# Substitutions in a minibinder against a flavin reductase-like protein

The binder covered a mixed surface of helices and loops on its target, a flavin reductase-like domain-containing protein. Leucine and phenylalanine side chains lay there among charged and polar residues, along with a pair of loop glycines. All structures and binding outcomes described here were predicted computationally, and none was measured in an experiment.

Target sequence: MDEDAKKTALRMIPYGMYVLTSKSQDGQEVSAATVNWLTQTSFAPPLVAVGVKGDSTAHAHITDTGVFAVNVIGKDQLDTAFTFFKSLEREGDSIGGQAFVAGPETGCALLTNSPAWWECKVVSQLDQGDHTLFLGEVLEAGTRAEDQTILMRDHNLNYGG

Starting minibinder, 87 residues: MKKKPFSPDQFERARAMLRKVVEKARKQAEEKGNTNEVEFFDEMLDILENNANDYVLSGAKEFLLEYSKDHPAVAEEVQEFADIVDQ

This is the structural model for those sequences.
């Protein structure tokens, strides 16, 4: 396979960026990670698929609890995207200096500066390669502001290949 | 593992080095006519001015280490920045 062609072609996929959150069973630990391998895959039921790196804290939390939440990163919130490129520990009701509340359906962190969010329960997963594909049914969703999701393409952030 | 806070000296050195990295990367993007990449680095400079903190700098390290794999012209400066963050 032509590796340059593969990289070029796969990087044409347009991605948003989101903060994926999950938690330990007892709620004491919180994970938050910037992710881009996310898409809706069904209307009824509402389903979202997300690719999660297998050696991450988020992966361990989602595997253990079967729940996660997704927090939209607004178009002018690139600092939020950077904040969660590295695994962080919660500090009270904040993580990475950003406040959160527990989601009403899952307990997963909902970042209070996020323009929109949704909570999921895992209904299926595929463990092929270095990321697990989690398929989540949306249990609850909310908005805080009208905004557009930050896009990797608009920021020339290349991923894939 | 728990991350210790940056000392004030470490923070300012890391921020200054990050600015140097971003300015170099921006110049190279501008010379290649890559206007989207120039805009991205302008946004990073704005973050450095207005919203910088330990978490943003640590995350920027993760991003730039990955970025430098495809942009060897800034790899040395990226590593210097990473070394400051990791002190």
């Amino acid at each position: 396979m032509d590796e340059d062609a593969k990289k070029t072609a796969l990087r044409m996929i347009p991605y948003g960026m989101y903060v994926l959150t999950s938690k330990s069973q007892d709620g004491q630990e919180v994970s938050a990670a910037t992710v881009n391998w996310l898409t809706q895959t069904s209307f009824a039921p509402p389903l979202v698929a997300v690719g999660v790196k297998g050696d991450s804290t988020a992966h361990a939390h989602i595997t253990d609890t079967g729940v996660f939440a997704v927090n939209v990163i607004g178009k002018d919130q690139l600092d939020t995207a950077f904040t969660f490129f590295k695994s962080l520990e919660r500090e009270g009701d904040s993580i990475g200096g950003q406040a959160f509340v527990a989601g009403p359906e899952t307990g997963c962190a909902l970042l209070t500066n996020s323009p929109a969010w949704w909570e999921c329960k895992v209904v299926s997963q595929l463990d092929q390669g270095d990321h697990t594909l989690f398929l989540g049914e949306v249990l609850e969703a909310g908005t805080r502001a009208e905004d557009q999701t930050i896009l990797m393409r608009d920021h020339n952030l290349n991923y894939g290949g | 593992m728990k991350k210790k806070p940056f000392s004030p000296d470490q923070f300012e050195r890391a921020r200054a080095m990050l600015r140097k990295v971003v300015e170099k990367a921006r110049k190279q993007a501008e010379e290649k006519g890559n206007t989207n990449e120039v805009e991205f680095f302008d946004e990073m400079l704005d973050i450095l001015e207005n919203n910088a903190n330990d978490y943003v700098l640590s995350g920027a390290k993760e991003f730039l280490l990955e970025y430098s794999k495809d942009h060897p012209a800034v790899a040395e400066e990226v590593q210097e920045f990473a070394d400051i963050v990791d002190q």

At the outset, the binder's second helix lay across target Leu78 and Phe82, while its third helix reached target Phe82, Phe85, Leu88 and Leu157. Each trial was made from, and compared with, the baseline, meaning the best design up to that point.

## Lys3→Phe

Lys3→Phe, in the binder's N-terminal loop, was predicted to strengthen binding. The lysine had sat near the like charge of target Lys86, whereas phenylalanine rested against target Leu88. Relief of repulsion and the new hydrophobic contact may both have contributed. The substitution was carried forward.

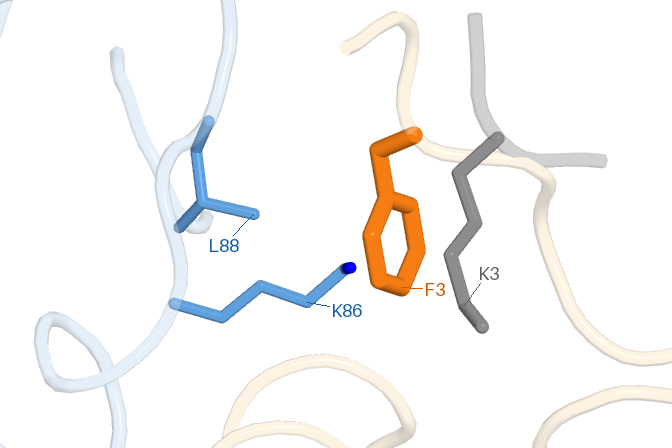
Lys3→Phe beside target Lys86 and Leu88, with the old side chain in gray, the new one in orange and target residues in blue. Here and below, any dashes link polar atoms that lie close in one sampled model; only those that persist from model to model count as bonds in the text.

## Tyr55→Ser

Predicted affinity fell sharply with Tyr55→Ser in the third helix. The tyrosine had lain against target Leu88, Gly96 and Gly97 and hydrogen-bonded to Glu91, and the variant could not be placed reliably on the target. Serine is probably too short to cover that surface. The baseline kept Tyr55.

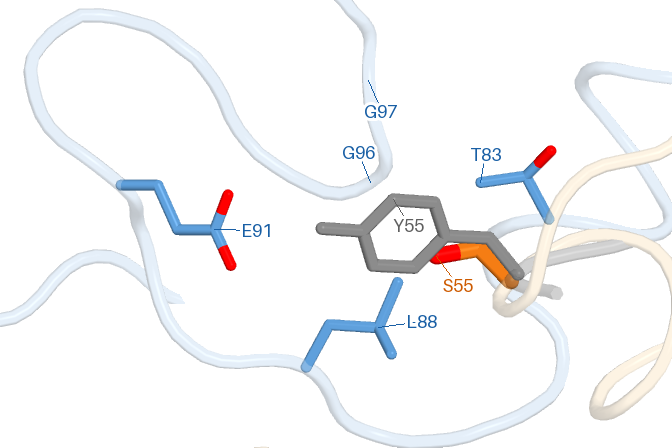
Tyr55→Ser with target Leu88, Glu91, Gly96 and Gly97.

## Phe3→Tyr

The Phe3→Tyr variant was predicted to bind worse. Phenylalanine's packing against target Leu88 gave way to glancing contacts with target Glu89 and Glu91. The added hydroxyl may have drawn the ring away from its nonpolar partner, and Phe3 was retained.

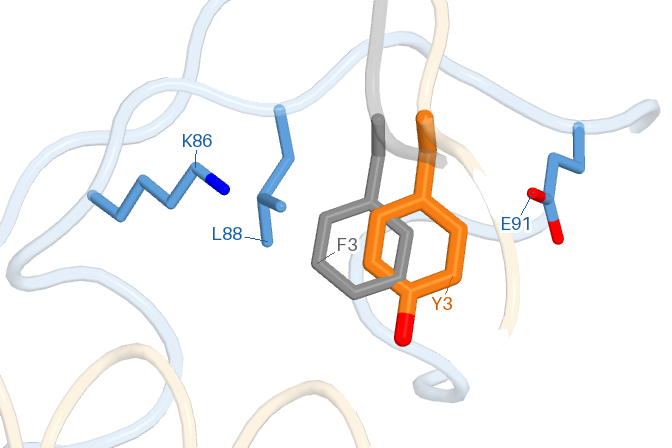
Phe3→Tyr near target Lys86, Leu88 and Glu91.

## Glu43→Asp

Glu43→Asp, in the second helix, left predicted affinity about unchanged and was not adopted. Glutamate had leaned on target Leu78 and hydrogen-bonded to His155, while the shorter aspartate only brushed both. A backbone hydrogen bond between binder Lys2 and target Glu89 also disappeared, suggesting that these interactions contributed little.

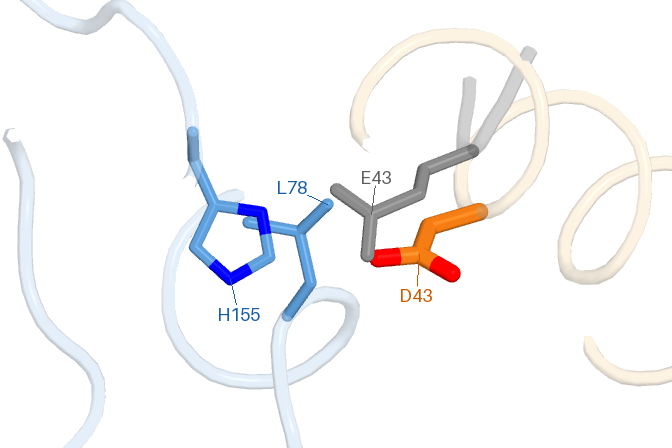
Glu43→Asp beside target Leu78 and His155.

## Met1→Ser/Ala60→Met

Together, Met1→Ser/Ala60→Met were predicted to boost binding, and both entered the baseline. Met1 had grazed target Ser87 and Glu89, but serine found no lasting partner, and the backbone hydrogen bond between binder Lys2 and target Glu89 was lost. In the third helix, Met60 settled against target Phe82, which alanine had scarcely reached. Better cover of that ring is the likelier explanation, although neither substitution was tested alone.

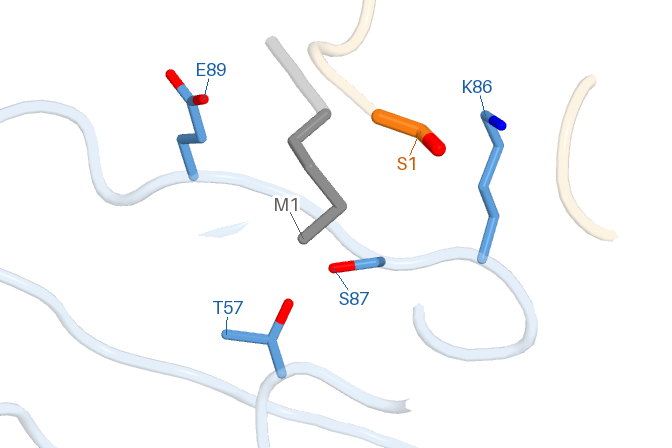
Met1→Ser with target Lys86, Ser87 and Glu89.

## Phe6→Met/Asn34→Asp

The loop substitutions Phe6→Met/Asn34→Asp were predicted to be harmless but of no benefit. Position 6 had no persistent target contact in either form, and Asp34 gained only a faint one with target Asn156. Elsewhere, binder Lys2 and Glu62 formed salt bridges with target Glu89 and Lys86, respectively, and binder Ser1 made a backbone hydrogen bond with Lys86. Competition from water may make such bonds worth little. The baseline stood.

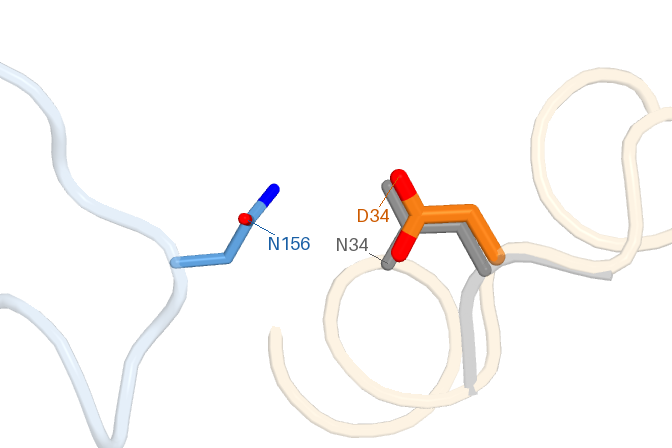
Asn34→Asp beside target Asn156.

## Ile47→Asn

Ile47→Asn was predicted to weaken binding greatly and was discarded. From the second helix, isoleucine had contacted target Leu78, Asp79 and Phe82; with asparagine, no dependable bound arrangement emerged. A polar amide is costly to bury without hydrogen-bond partners, which plausibly made it a poor match for this largely hydrophobic patch.

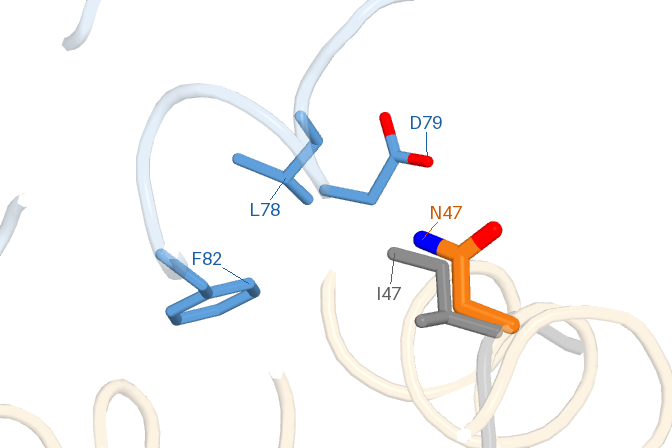
Ile47→Asn, laid onto the earlier design's pose, with target Leu78, Asp79 and Phe82.

## Glu62→Leu

With Glu62→Leu in the third helix, predicted binding stayed much the same. Leucine preserved the contact with target Phe85 and added one with target Lys86, which also hydrogen-bonded to binder Ser1. The nonpolar stem of glutamate may already have supplied the useful packing, and Glu62 remained.

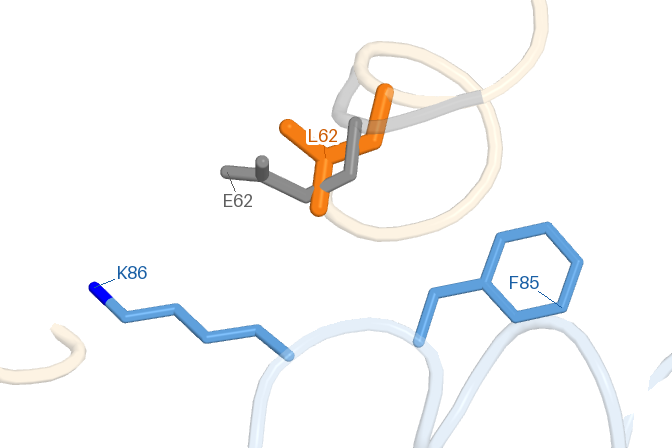
Glu62→Leu next to target Phe85 and Lys86.

## Asn51→Tyr/Phe63→Tyr

The pair Asn51→Tyr/Phe63→Tyr was predicted to diminish binding and was set aside. Loop residue 51 still only skimmed target Asp79, and Tyr63 met target Phe82, Phe85 and Leu157 as phenylalanine had. Binder Glu62 gained contact with target Lys86, but binder Glu37 lost its packing with target Asn156, and binder Asp70 its salt bridge with target Arg11. A hydroxyl among hydrophobic residues may have shifted the third helix, though the effects of the two substitutions could not be separated.

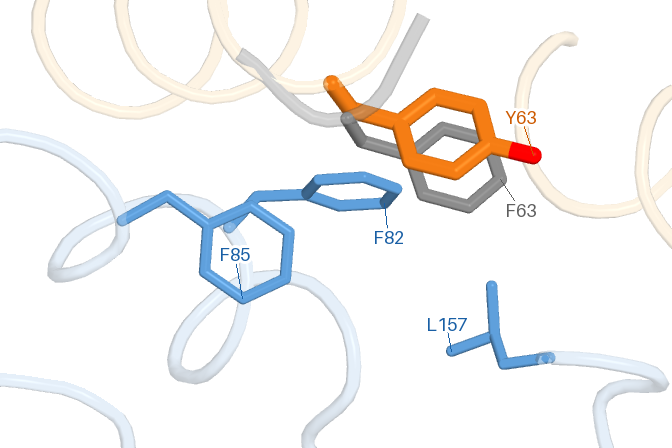
Phe63→Tyr among target Phe82, Phe85 and Leu157.

## Ser58→Gln

Ser58→Gln, also in the third helix, lowered predicted affinity. Glutamine pressed against target Lys86, which serine had hardly touched, while binder Glu62 lost its contact with target Phe85. The longer side chain may have disturbed the neighbouring fit. Ser58 was kept.

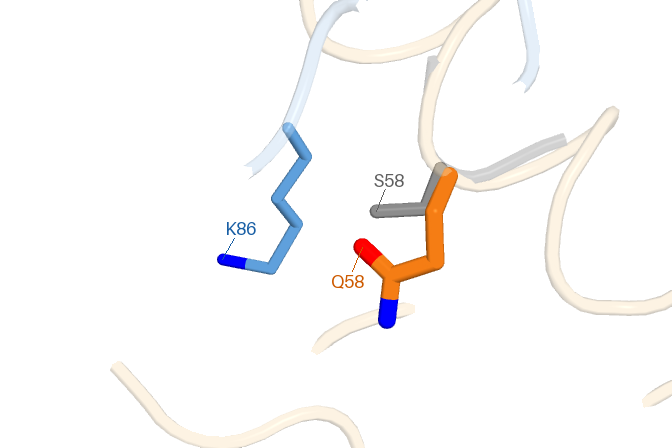
Ser58→Gln beside target Lys86.

## Ile47→Val

The Ile47→Val variant was predicted to bind better and became the baseline. Valine held on to target Leu78 and Asp79 but gave up Phe82, and binder Glu62 gained contact with target Lys86. These contacts alone did not explain the gain. With binder Met60 already against Phe82, a smaller side chain that remained hydrophobic may have eased crowding.

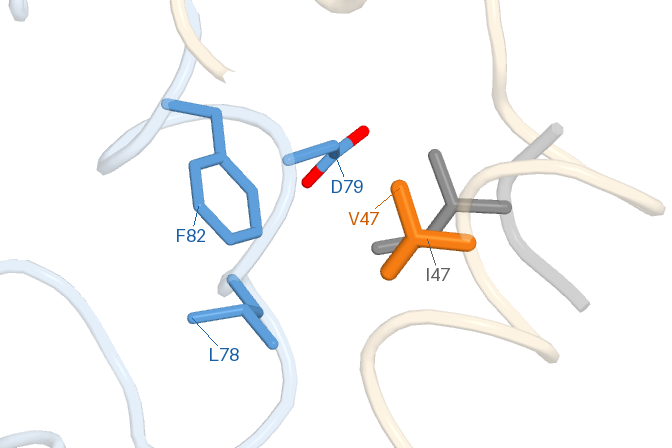
Ile47→Val with target Leu78, Asp79 and Phe82.

## Ser1→Asp

Ser1→Asp made little difference to predicted binding and was not retained. In the baseline model, serine now hydrogen-bonded to target Glu89. Aspartate instead made a backbone hydrogen bond with target Lys86, while binder Lys2 formed a salt bridge with Glu89. The terminus appeared to trade polar contacts of similar value.

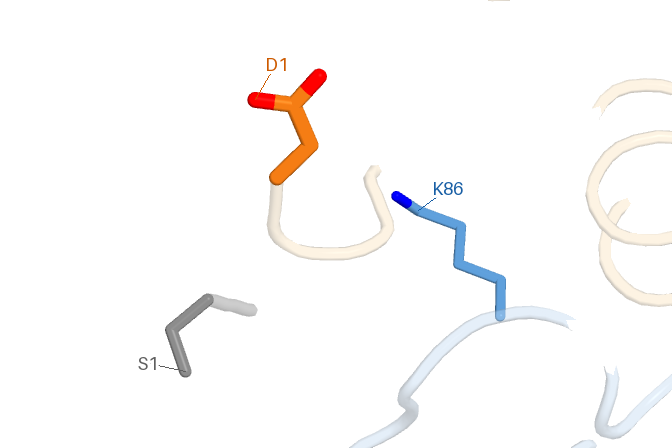
Ser1→Asp near target Lys86, with the old binder laid onto the new pose.

## Phe63→Leu

A large fall in predicted affinity followed Phe63→Leu. Leucine still met target Phe82 and Phe85 but no longer reached Leu157. Binder Val47 gained contact with target Phe82, yet both it and binder Phe40 lost target Leu78, and the salt bridge from binder Asp70 to target Arg11 broke. The full ring therefore seemed to help seat both helices, and Phe63 stayed.

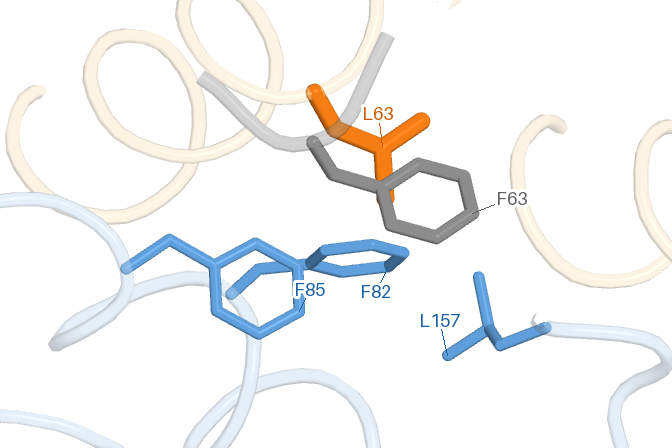
Phe63→Leu among target Phe82, Phe85 and Leu157.

## Phe40→Asn/Tyr55→Ile

Phe40→Asn/Tyr55→Ile was predicted to be very harmful, and neither substitution was kept. Phe40, in the second helix, had spanned target Leu78, Phe82 and Leu157, while Tyr55 had engaged target Leu88, Glu91 and the glycine pair. The variant's position on the target was left uncertain. Removing two rings probably cost much buried surface, but the share due to Phe40 remained unknown.

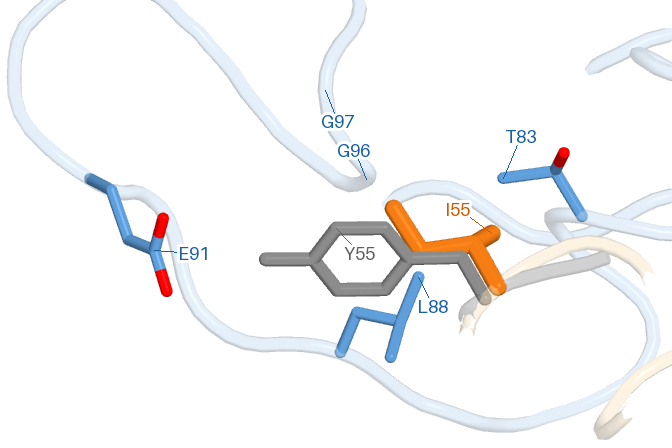
Tyr55→Ile, laid onto the earlier design's pose, with target Leu88, Glu91, Gly96 and Gly97.

## Ser1→Asn/Glu37→Tyr

The combination Ser1→Asn/Glu37→Tyr was predicted to weaken binding, so the baseline was unchanged. Residue 1 exchanged its hydrogen bond to target Glu89 for a backbone one with target Lys86. In the second helix, Glu37 had only grazed target Asn156, whereas tyrosine lay against it and hydrogen-bonded to its backbone and to target Asn158. The richer contacts did not account for the decline, which could not be assigned to either substitution.

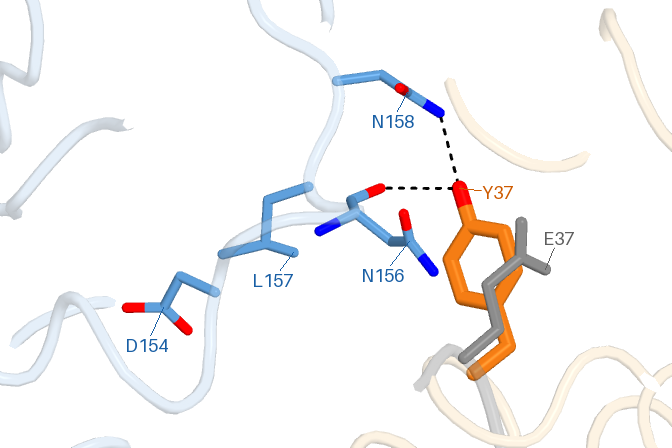
Glu37→Tyr with target Asn156, Leu157 and Asn158.

## Tyr55→Gln

With Tyr55→Gln, the design was predicted to bind far worse. Glutamine retained contact with target Leu88 but lost Gly96, Gly97 and the hydrogen bond to Glu91, and binder Glu62 parted from target Lys86. Glycines leave backbone exposed for a flat ring to lie on, a fit that a flexible amide presumably could not reproduce. Tyr55 was retained.

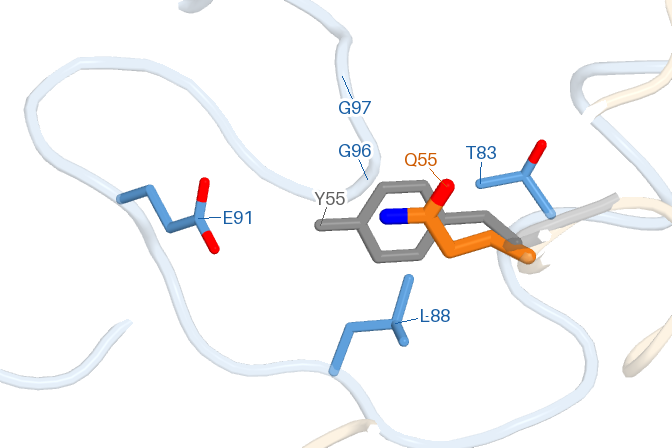
Tyr55→Gln with target Leu88, Glu91, Gly96 and Gly97.

## Glu37→Ile

Predicted affinity held roughly steady with Glu37→Ile, which was not carried forward. A marginal contact with target Asn156 was replaced by packing against target Leu157, and binder Lys2 came to rest on target Glu89. Extra hydrophobic contact at this position apparently offered little.

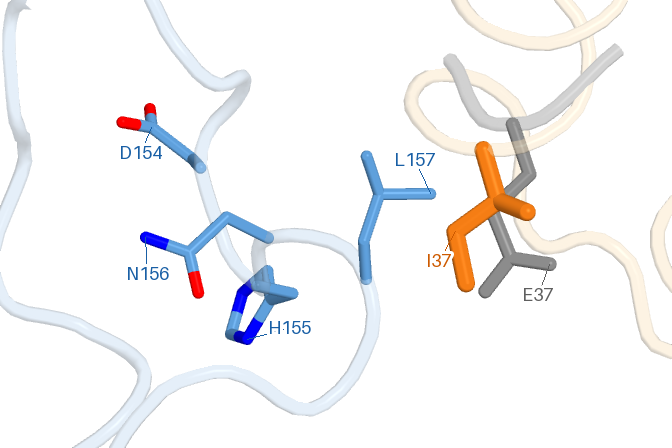
Glu37→Ile near target Asp154, His155, Asn156 and Leu157.

## Met1→Ser/Lys3→Phe/Ile47→Val/Ala60→Met

The best design overall carried Met1→Ser/Lys3→Phe/Ile47→Val/Ala60→Met. It was predicted to bind far better than the starting minibinder, and its interface was modelled with confidence.

Final sequence: SKFKPFSPDQFERARAMLRKVVEKARKQAEEKGNTNEVEFFDEMLDVLENNANDYVLSGMKEFLLEYSKDHPAVAEEVQEFADIVDQ

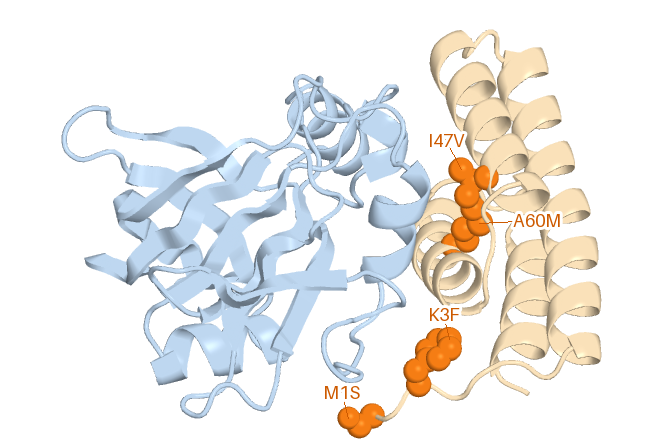
The whole final complex, with the target in pale blue, the binder in pale orange and the side chains that differ from the start as orange spheres.

The predictions favored two aromatic anchors on the binder: Tyr55, lying over target Leu88, Gly96 and Gly97 while bonding to Glu91, and Phe63, spanning target Phe82, Phe85 and Leu157. They also favored a compact hydrophobic valine at binder position 47, beside target Leu78, and phenylalanine at position 3, against target Leu88. Binder Phe40, Met44 and Met60 completed the nonpolar cover of target Phe82, although none was varied alone.

Polar contacts surrounded this core, including salt bridges from binder Glu39 and Glu43 to target Arg153 and from binder Asp70 to target Lys7 and Arg11. Binder positions 1, 37, 43 and 62 each tolerated a single substitution, and additional polar contacts did not reliably raise predicted affinity. The predictions argued most strongly against removing the ring at position 55 or 63 and against a polar amide at 47, and less strongly against lysine or tyrosine at 3 and glutamine at 58.